The target is a bacterial thiamine phosphate synthase/TenI domain-containing protein.

Target sequence: MARCYSVFVPNRHPPLPQIWLITDARNDTALERSLARLPRGSGLIYRHYHLPPVERRARFDELARIARRFGHSAILSGTTRQARAWNADGAYGAAEKLAPGPATWRLVTVHSLRELARAHRARADAVMLSPVFPTRSHPGGATLGPLRFHLLAARSAVPVIALGGMTRHRARHLPTQNWAAIQAFAS

Starting binder sequence: DVFDFLEELADDLDDDGSPARRQAKRTAREVARRLRRYARSHGMSEDEVSELFDRFVEHLGPEIAPLFAHGSAEEIARRFARWAARQ

Predicted starting complex, target first:
Amino acid sequence: MARCYSVFVPNRHPPLPQIWLITDARNDTALERSLARLPRGSGLIYRHYHLPPVERRARFDELARIARRFGHSAILSGTTRQARAWNADGAYGAAEKLAPGPATWRLVTVHSLRELARAHRARADAVMLSPVFPTRSHPGGATLGPLRFHLLAARSAVPVIALGGMTRHRARHLPTQNWAAIQAFAS
Amino acid sequence: DVFDFLEELADDLDDDGSPARRQAKRTAREVARRLRRYARSHGMSEDEVSELFDRFVEHLGPEIAPLFAHGSAEEIARRFARWAARQ
């Protein structure tokens, strides 16, 4: 009852989580432990693109239940319709994926000024600016760096979350109040 | 790396908008020119001054944005040089 009750107040969202755990195959076996160790009121962004549809749904249901037990938000990488169908607290993705569909909390990925403008037109509730710093998975790729991060963040009409090479140390020094990682929480 | 970002920023800013956007576009171009001058006068490569400027931006934090929107490249360069002398 209580878990269903939380899902059925969709237009009320807790304060924006400061710390966001992003999922994929690499961190799957540690996710329950990570969710238990994160500060209460953190965020989960569920991706798990590696799973077939039925398994992907079942794993989301498991992780969302655990996340909510610790007061975390559970955001689905998918469409707004899918997020509603799966009782997620919101949807995560590119502006064109999230712009259509029912009213749902929208976390929009942004890599540039043009994408920021698209995110605003898509009625993003928050934006994920990435990649801020180099990552091990894409060491030679272009990054925002501190300058572009702050210039984009200053132009955002909605809260900003930093992703890409983020650690607690980098979050303090950037600085940013809200940040996301895949690996920084695994052990 | 900072230089590529400053050029992209100047090109990406919509200059049919507010005066603040036009100012930020002009400031980005001027900062890049002044950082190259700083690098030459201090015997630094572009990579070296880019890394140093990134640390300066981390030092200023969000304050850097209004400097680009409303300040001048001269003010940004002066603050950078003063801060850099302490490093």
């Amino acid at each position: 009852m209580a878990r269903c009750y939380s899902v059925f107040v969709p237009n009320r969202h807790p304060p924006l989580p400061q710390i966001w755990l992003i999922t994929d195959a690499r961190n799957d076996t540690a996710l329950e432990r990570s969710l238990a160790r994160l500060p209460r009121g953190s965020g989960l962004i569920y991706r798990h693109y590696h799973l077939p549809p039925v398994e992907r749904r079942a794993r989301f249901d498991e992780l969302a239940r655990i996340a909510r037990r610790f007061g975390h938000s559970a955001i689905l990488s998918g469409t707004t319709r899918q997020a509603r169908a799966w009782n997620a607290d919101g949807a995560y993705g590119a502006a064109e994926k999230l712009a259509p569909g029912p009213a749902t909390w929208r976390l929009v990925t942004v890599h540039s000024l043009r994408e920021l403008a698209r995110a605003h037109r898509a009625r993003a509730d928050a934006v994920m600016l990435s990649p801020v710093f180099p990552t091990r998975s894409h060491p030679g790729g272009a990054t925002l760096g501190p300058l572009r991060f702050h210039l984009l963040a200053a132009r955002s009409a909605v809260p900003v979350i930093a992703l890409g090479g983020m650690t607690r140390h980098r979050a303090r020094h950037l600085p940013t109040q809200n940040w996301a990682a895949i690996q920084a929480f695994a052990s | 790396d900072v230089f590529d970002f400053l050029e992209e920023l100047a090109d990406d800013l919509d200059d049919d908008g507010s005066p603040a956007r036009r100012q930020a576009k002009r400031t980005a171009r001027e900062v890049a020119r002044r950082l190259r001058r700083y690098a030459r006068s201090h015997g630094m490569s572009e990579d070296e001054v880019s890394e140093l400027f990134d640390r300066f931006v981390e030092h200023l934090g969000p304050e850097i944005a209004p400097l680009f929107a409303h300040g001048s490249a001269e003010e940004i360069a002066r603050r950078f040089a003063r801060w850099a002398a302490r490093q």

All structures and outcomes here are computed predictions, not measurements, and real binding may differ.

Problem: What happens when the starting binder receives Leu13Tyr and Gly61Leu?

Solution: The pair is predicted to destabilize the complex greatly, and no reliable pose emerges. Binder Leu13 has no stable contact, while loop residue Gly61 grazes target His150, Leu174 and Pro175. Leucine may be too bulky there.

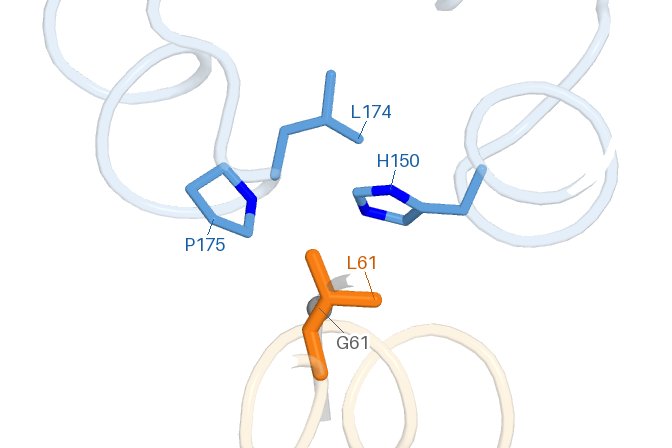
Gly61Leu overlaid on the earlier pose, with the old residue gray, the new one orange, and target His150, Leu174 and Pro175 blue. Here and below, any dashes link polar atoms that lie close in one sampled model; the discussion ignores those that don't recur across predictions.

Problem: How does the starting binder fare with Leu6Phe and Pro62Val?

Solution: It is less likely to bind, by the model. Either side chain at position 6, in helix 1, rests on target Leu147. In helix 4, binder Pro62 sits against target His150 and Pro175, whereas valine only brushes His150, so lost packing may contribute.

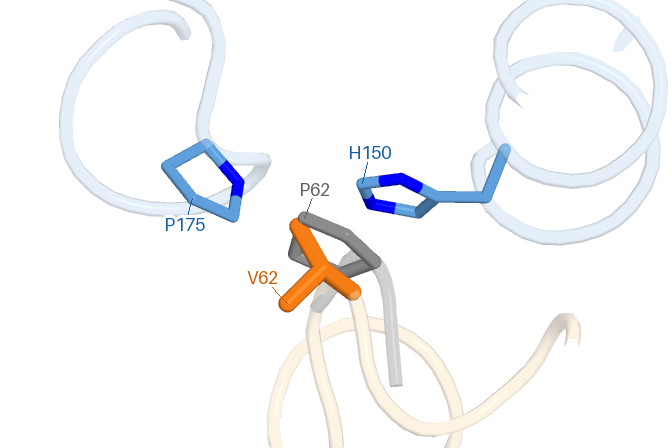
Pro62Val beside target His150 and Pro175.

Problem: What follows from Arg21Gln with Glu58Ala?

Solution: These mutations are predicted to be harmful, and the pose becomes uncertain. Glutamine removes a positive charge in helix 2 near target Arg155, but alanine removes most of a helix 3 side chain lying against target Pro146 and His173. That loss may outweigh any relief of repulsion.

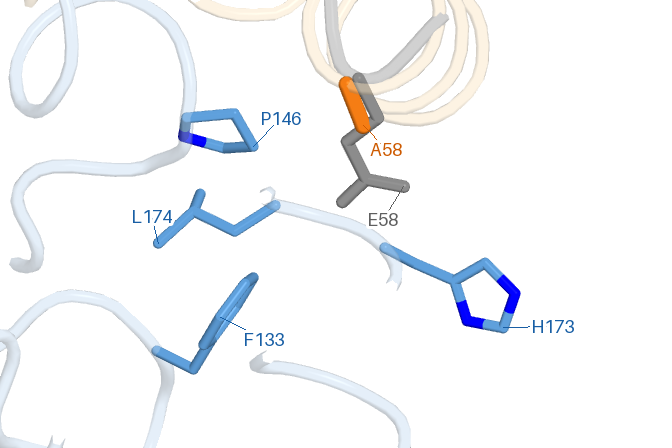
Glu58Ala with target Phe133, Pro146, His173 and Leu174.

Problem: What do Val57Tyr and Ala65Met do together?

Solution: By the model, binding becomes far less likely, with no dependable placement. Binder Val57 nestles against target Pro146 and Leu147, and binder Ala65 skims target His150, Leu151 and Ala154. Either larger replacement could crowd this target helix.

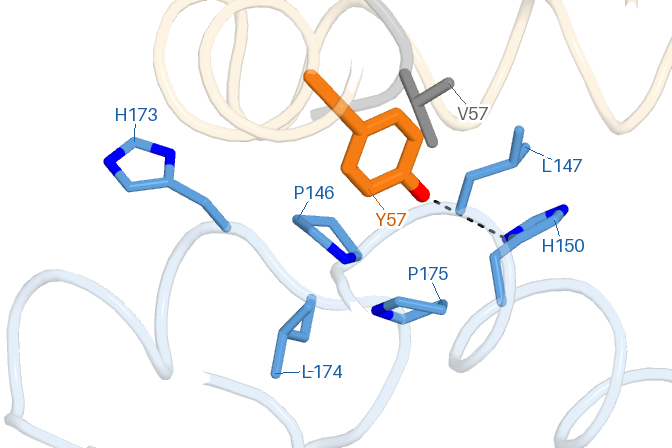
Val57Tyr among target residues including Pro146, Leu147 and His150.

Problem: How does a variant with Leu13Tyr and Glu58Asn compare?

Solution: It is predicted to destabilize the complex. Binder Tyr13 gains only a glancing contact with target Arg114, and the shorter Asn58 keeps target Pro146 but loses His173. Binder Glu8 also loses its salt bridge to target Arg148.

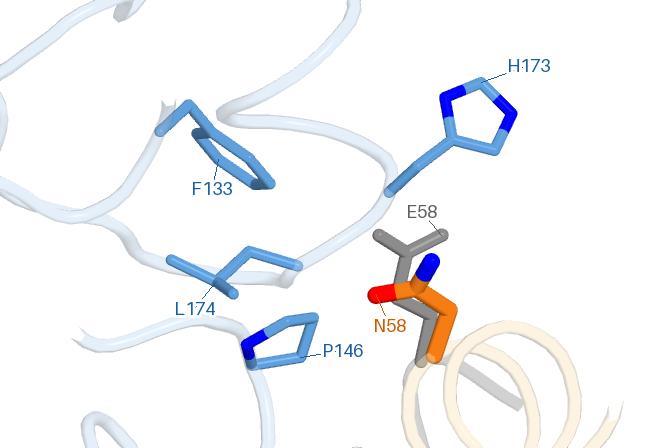
Glu58Asn near target Pro146 and His173.

Problem: What is the effect of Glu58Lys with Ala65Gln?

Solution: The pair is predicted to be very harmful, leaving no trustworthy pose. Lysine reverses the charge beside target Pro146 and His173, and glutamine puts a long polar group near target Leu151. Either could be responsible.

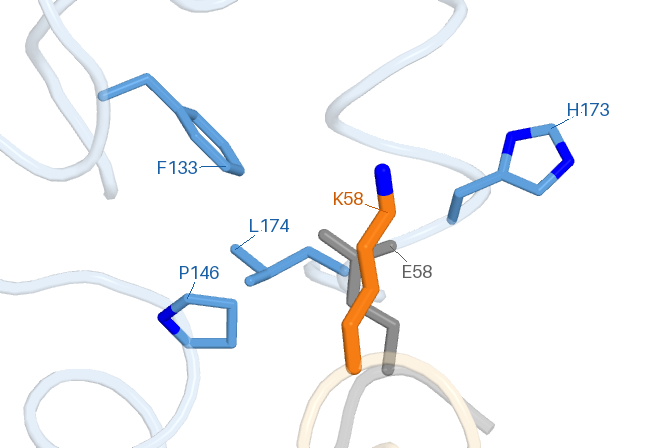
Glu58Lys near target Pro146 and His173.

Problem: How does the binder respond to Asp1Asn and Ala65Val?

Solution: This variant is predicted to stabilize the complex and replaces the start as the best design so far. Binder Val65 packs against target His150 and Ala154, which alanine hardly reaches, suggesting that a small hydrophobic branch fills spare room. Binder Asn1 gains a faint contact with target Arg148.

In helix 1, Phe5 and Glu8 now meet target Leu113, with Glu8 hydrogen-bonding to its backbone. Binder Leu6 leaves target Leu147, and Glu8 gives up its salt bridge. Neither mutation can be credited alone.

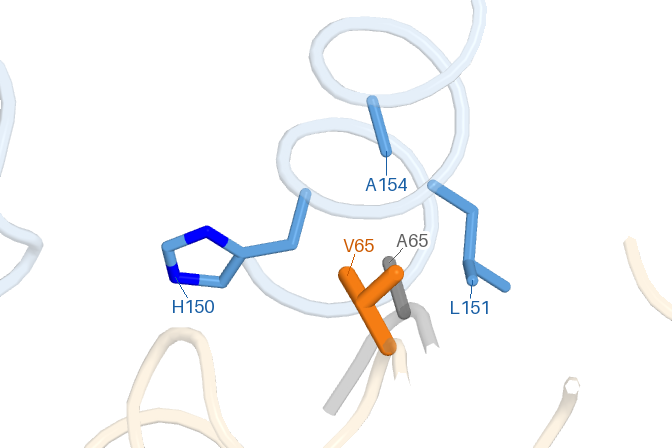
Ala65Val with target His150, Leu151 and Ala154.

Problem: What happens when Asp54Lys and Glu58Lys are added to this design?

Solution: Strong destabilization is predicted, and the binder cannot be placed reliably. Both original acids lie against target Pro146, at the start of a helix. Such helix ends generally favor negative charge, so lysines may be electrostatically unsuitable.

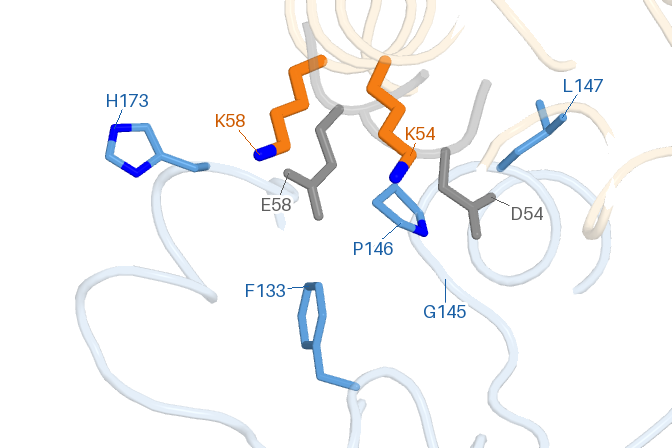
Asp54Lys and Glu58Lys near target Pro146, Leu147 and His173.

Problem: What comes of Arg21Gly and Thr27Asn, both in helix 2?

Solution: The variant is much less likely to bind, by the model. Glycine removes the like charge near target Arg155, and position 27 has no lasting contact before or after. Yet binder Phe5 and Glu8 let go of target Leu113. Both new residues are poor helix formers, so the damage may be indirect.

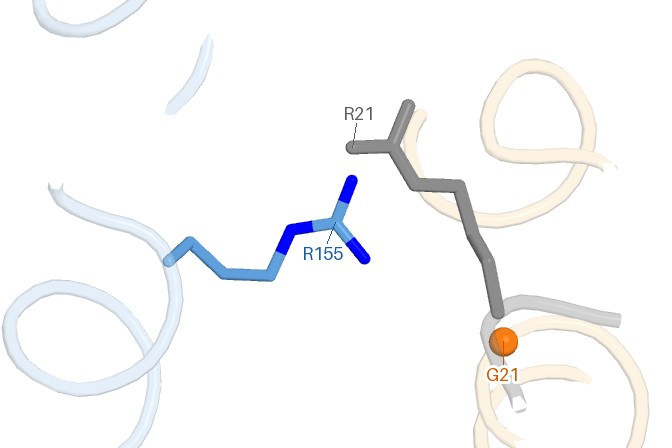
Arg21Gly beside target Arg155.

Problem: How do Phe5Tyr and Asp54Glu affect the complex?

Solution: They are predicted to destabilize it severely. Binder Phe5 sits among target Leu113, Leu147, Arg148 and Leu151. Tyrosine instead lies along the target loop from Thr143 to Gly145, hydrogen-bonding to Thr143. The pose shifts, binder Glu8 and Leu9 leave target Leu113, and position 54 only grazes target Pro146. The added hydroxyl may be unwelcome among the leucines.

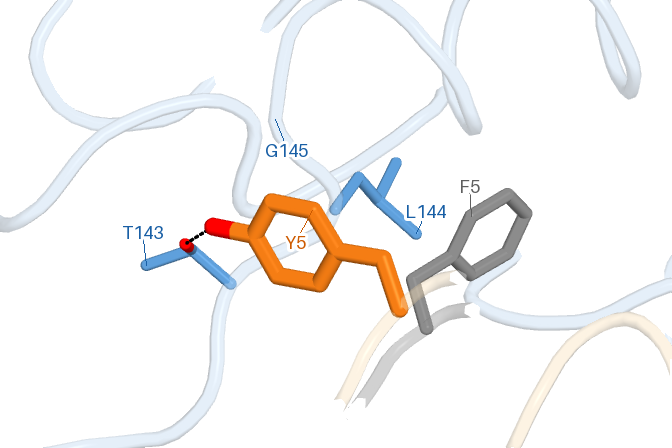
Phe5Tyr with target Thr143, Leu144 and Gly145, the old binder overlaid on the new pose.

Problem: What results from Glu8Arg with Arg21Gln?

Solution: The combination is predicted to be very harmful. Binder Glu8 contacts target Ser112 and bonds to the backbone of Leu113, whereas arginine ends up near target Arg148, where repulsion is plausible. Binder Gln21 holds no stable contact, and binder Asp12 loses a salt bridge to target Arg155.

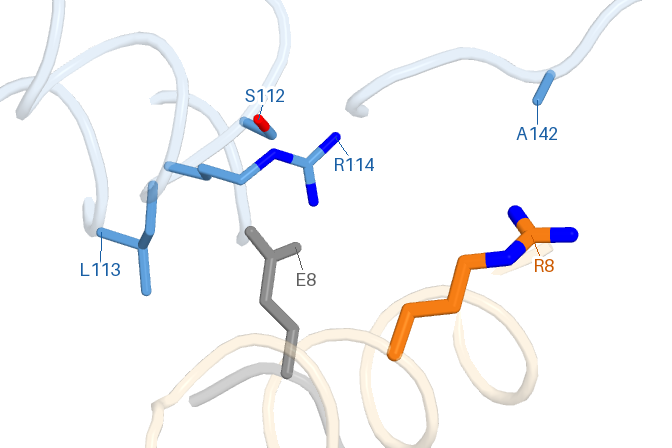
Glu8Arg with target Ser112, Leu113 and Arg114.

Problem: What do Val2Ala and Asp54Glu do together?

Solution: They are predicted to be helpful, and both join the best design so far. Position 2 brushes target Leu147 either way. Binder Glu54 keeps target Pro146 and adds a hydrogen bond to the Leu147 backbone, probably through its longer reach. Binder Leu6 regains target Leu147, and binder Glu8 regains its salt bridge to target Arg148. Since Asp54Glu is compatible with improvement, Phe5Tyr is the likelier culprit in their earlier pairing.

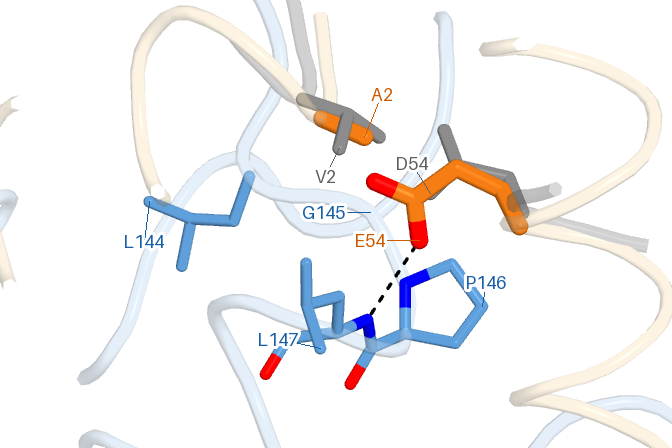
Asp54Glu and Val2Ala beside target Leu144 through Leu147.

Problem: How does this design fare with Leu13Pro, Arg21Gln and Pro62Thr?

Solution: It is more likely to bind, by the model, and all three mutations carry forward. Binder Gln21 still lies against target Arg155, now without the like charge. Binder Thr62 loses target His150 but, unlike the earlier valine, keeps Pro175. Position 13 remains without a stable contact. Reduced repulsion may help, although Arg21Gln also appears in two losing variants and is never tested alone.

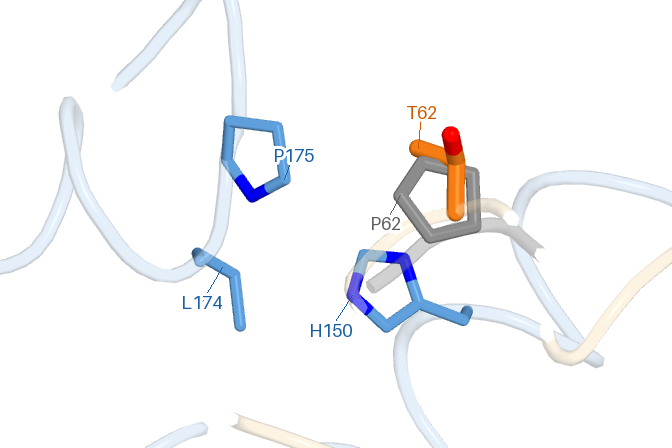
Pro62Thr with target His150, Leu174 and Pro175.

Problem: What is the effect of Phe5Gln with Leu6Phe?

Solution: A large destabilization is predicted. Binder Phe6 keeps the contact with target Leu147, but Gln5 leaves the leucine patch for target Leu144 and Gly145, bonding to the Leu147 backbone. The binder shifts, and its Glu8 and Leu9 lose target Leu113. A new hydrogen bond apparently cannot replace the ring's packing.

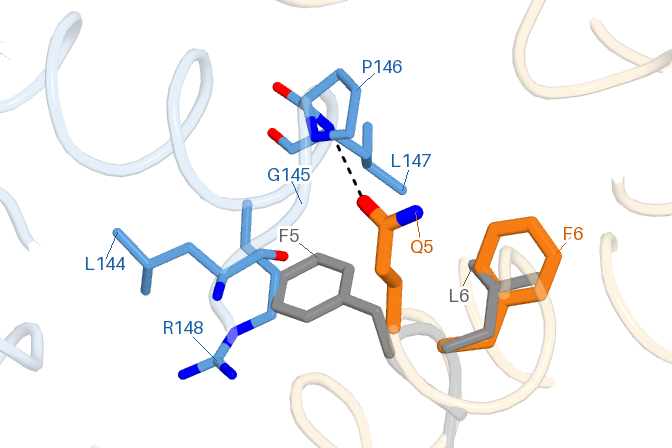
Phe5Gln and Leu6Phe near target Leu144 through Arg148, the old binder overlaid on the new pose.

Problem: What follows from Asp14Trp and Ile64Tyr?

Solution: The model makes binding far less likely and finds no convincing pose. Binder Asp14, in a loop, rests on target Ala117, and Ile64, in helix 4, on target His150. Large rings may not fit, though no contacts confirm this.

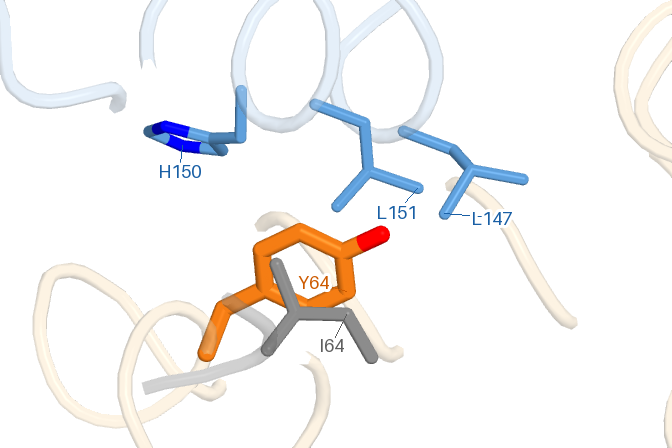
Ile64Tyr overlaid on the earlier pose, near target Leu147, His150 and Leu151.

Problem: How does a variant with Phe5Leu, Gln21Ser and Glu54Gln compare?

Solution: The trio is predicted to be very harmful. In a shifted pose, binder Leu5 meets only target Leu144, and Ser21 scarcely reaches target Arg155. Binder Gln54 loses the backbone bond to target Leu147. Hydrophobicity alone may be insufficient at position 5, but the three effects cannot be separated.

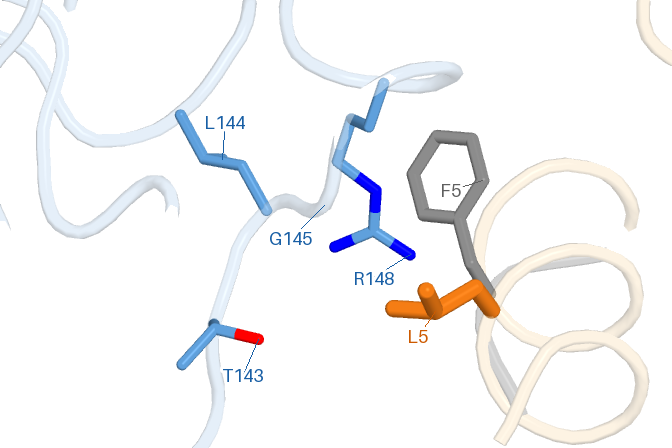
Phe5Leu near target Thr143, Leu144 and Arg148, the old binder overlaid on the new pose.

Problem: What comes of Phe5Trp, Asp15Gly and Gly17Asp?

Solution: They are predicted to destabilize the complex greatly. Binder Trp5 lies along target Leu144 through Leu147, the pose moves, and binder Glu8 again loses target Leu113. The two loop mutations merely trade a faint contact with target Arg155 for one with Leu113. Tryptophan may be too large for phenylalanine's site.

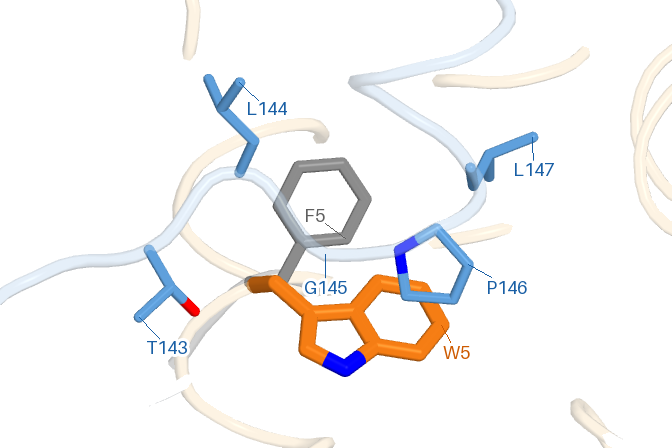
Phe5Trp near target Thr143 through Leu147, the old binder overlaid on the new pose.

Problem: How does the binder respond to Glu8Leu and Gln21Val?

Solution: It is much less likely to bind, by the model, and its placement is uncertain. Leucine can form neither glutamate's backbone bond to target Leu113 nor its salt bridge to target Arg148. Valine may also fall short of target Arg155.

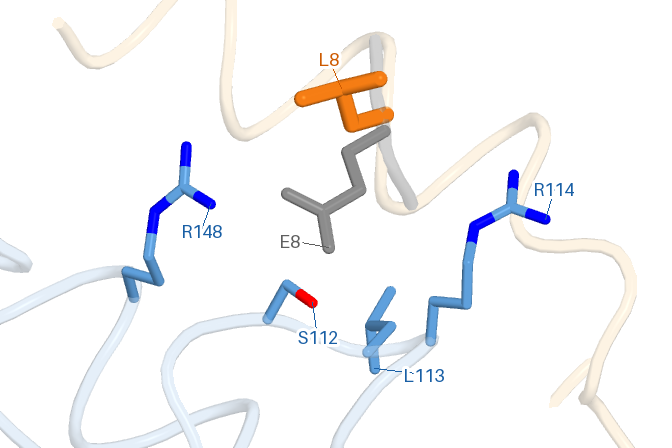
Glu8Leu overlaid on the earlier pose, near target Ser112, Leu113 and Arg148.

The best design overall carries Asp1Asn, Val2Ala, Leu13Pro, Arg21Gln, Asp54Glu, Pro62Thr and Ala65Val. By the model, it is far more likely to bind than the start, and its interface is confidently predicted.

Final binder sequence: NAFDFLEELADDPDDDGSPAQRQAKRTAREVARRLRRYARSHGMSEDEVSELFERFVEHLGTEIVPLFAHGSAEEIARRFARWAARQ

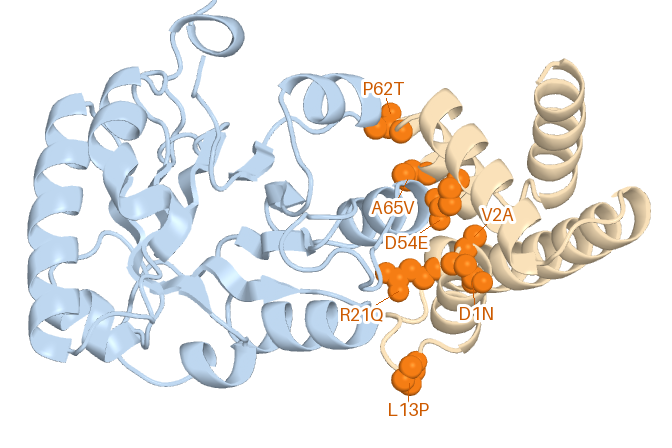
The whole final complex, with the target pale blue, the binder pale orange and the mutated side chains as orange spheres.

The predictions favor a binder that covers target Leu113, Leu147 and Leu151 with hydrophobic side chains. Binder Phe5 reaches all three, supported by Leu6, Leu9, Phe53, Val57 and Phe68. Medium-sized branched residues appear to suit helix 4, where Thr62 meets target Pro175, Ile64 and Val65 meet target His150, and Val65 also reaches target Ala154.

Around this patch, the predictions favor well-placed acids. Binder Glu8 bonds to the backbone of target Leu113 and pairs with target Arg148, binder Glu54 bonds to the backbone of target Leu147, and binder Asp12 pairs with target Arg155. Binder Glu58 is worth keeping against target Pro146, and a neutral glutamine at position 21 appears to suit target Arg155.

The predictions disfavor replacing binder Phe5, Glu8 or Glu58, putting positive charge at 8, 54 or 58, placing bulky residues at 57, 61, 64 or 65, and introducing poor helix formers into helix 2. Because every variant combines mutations, each of these preferences remains an inference.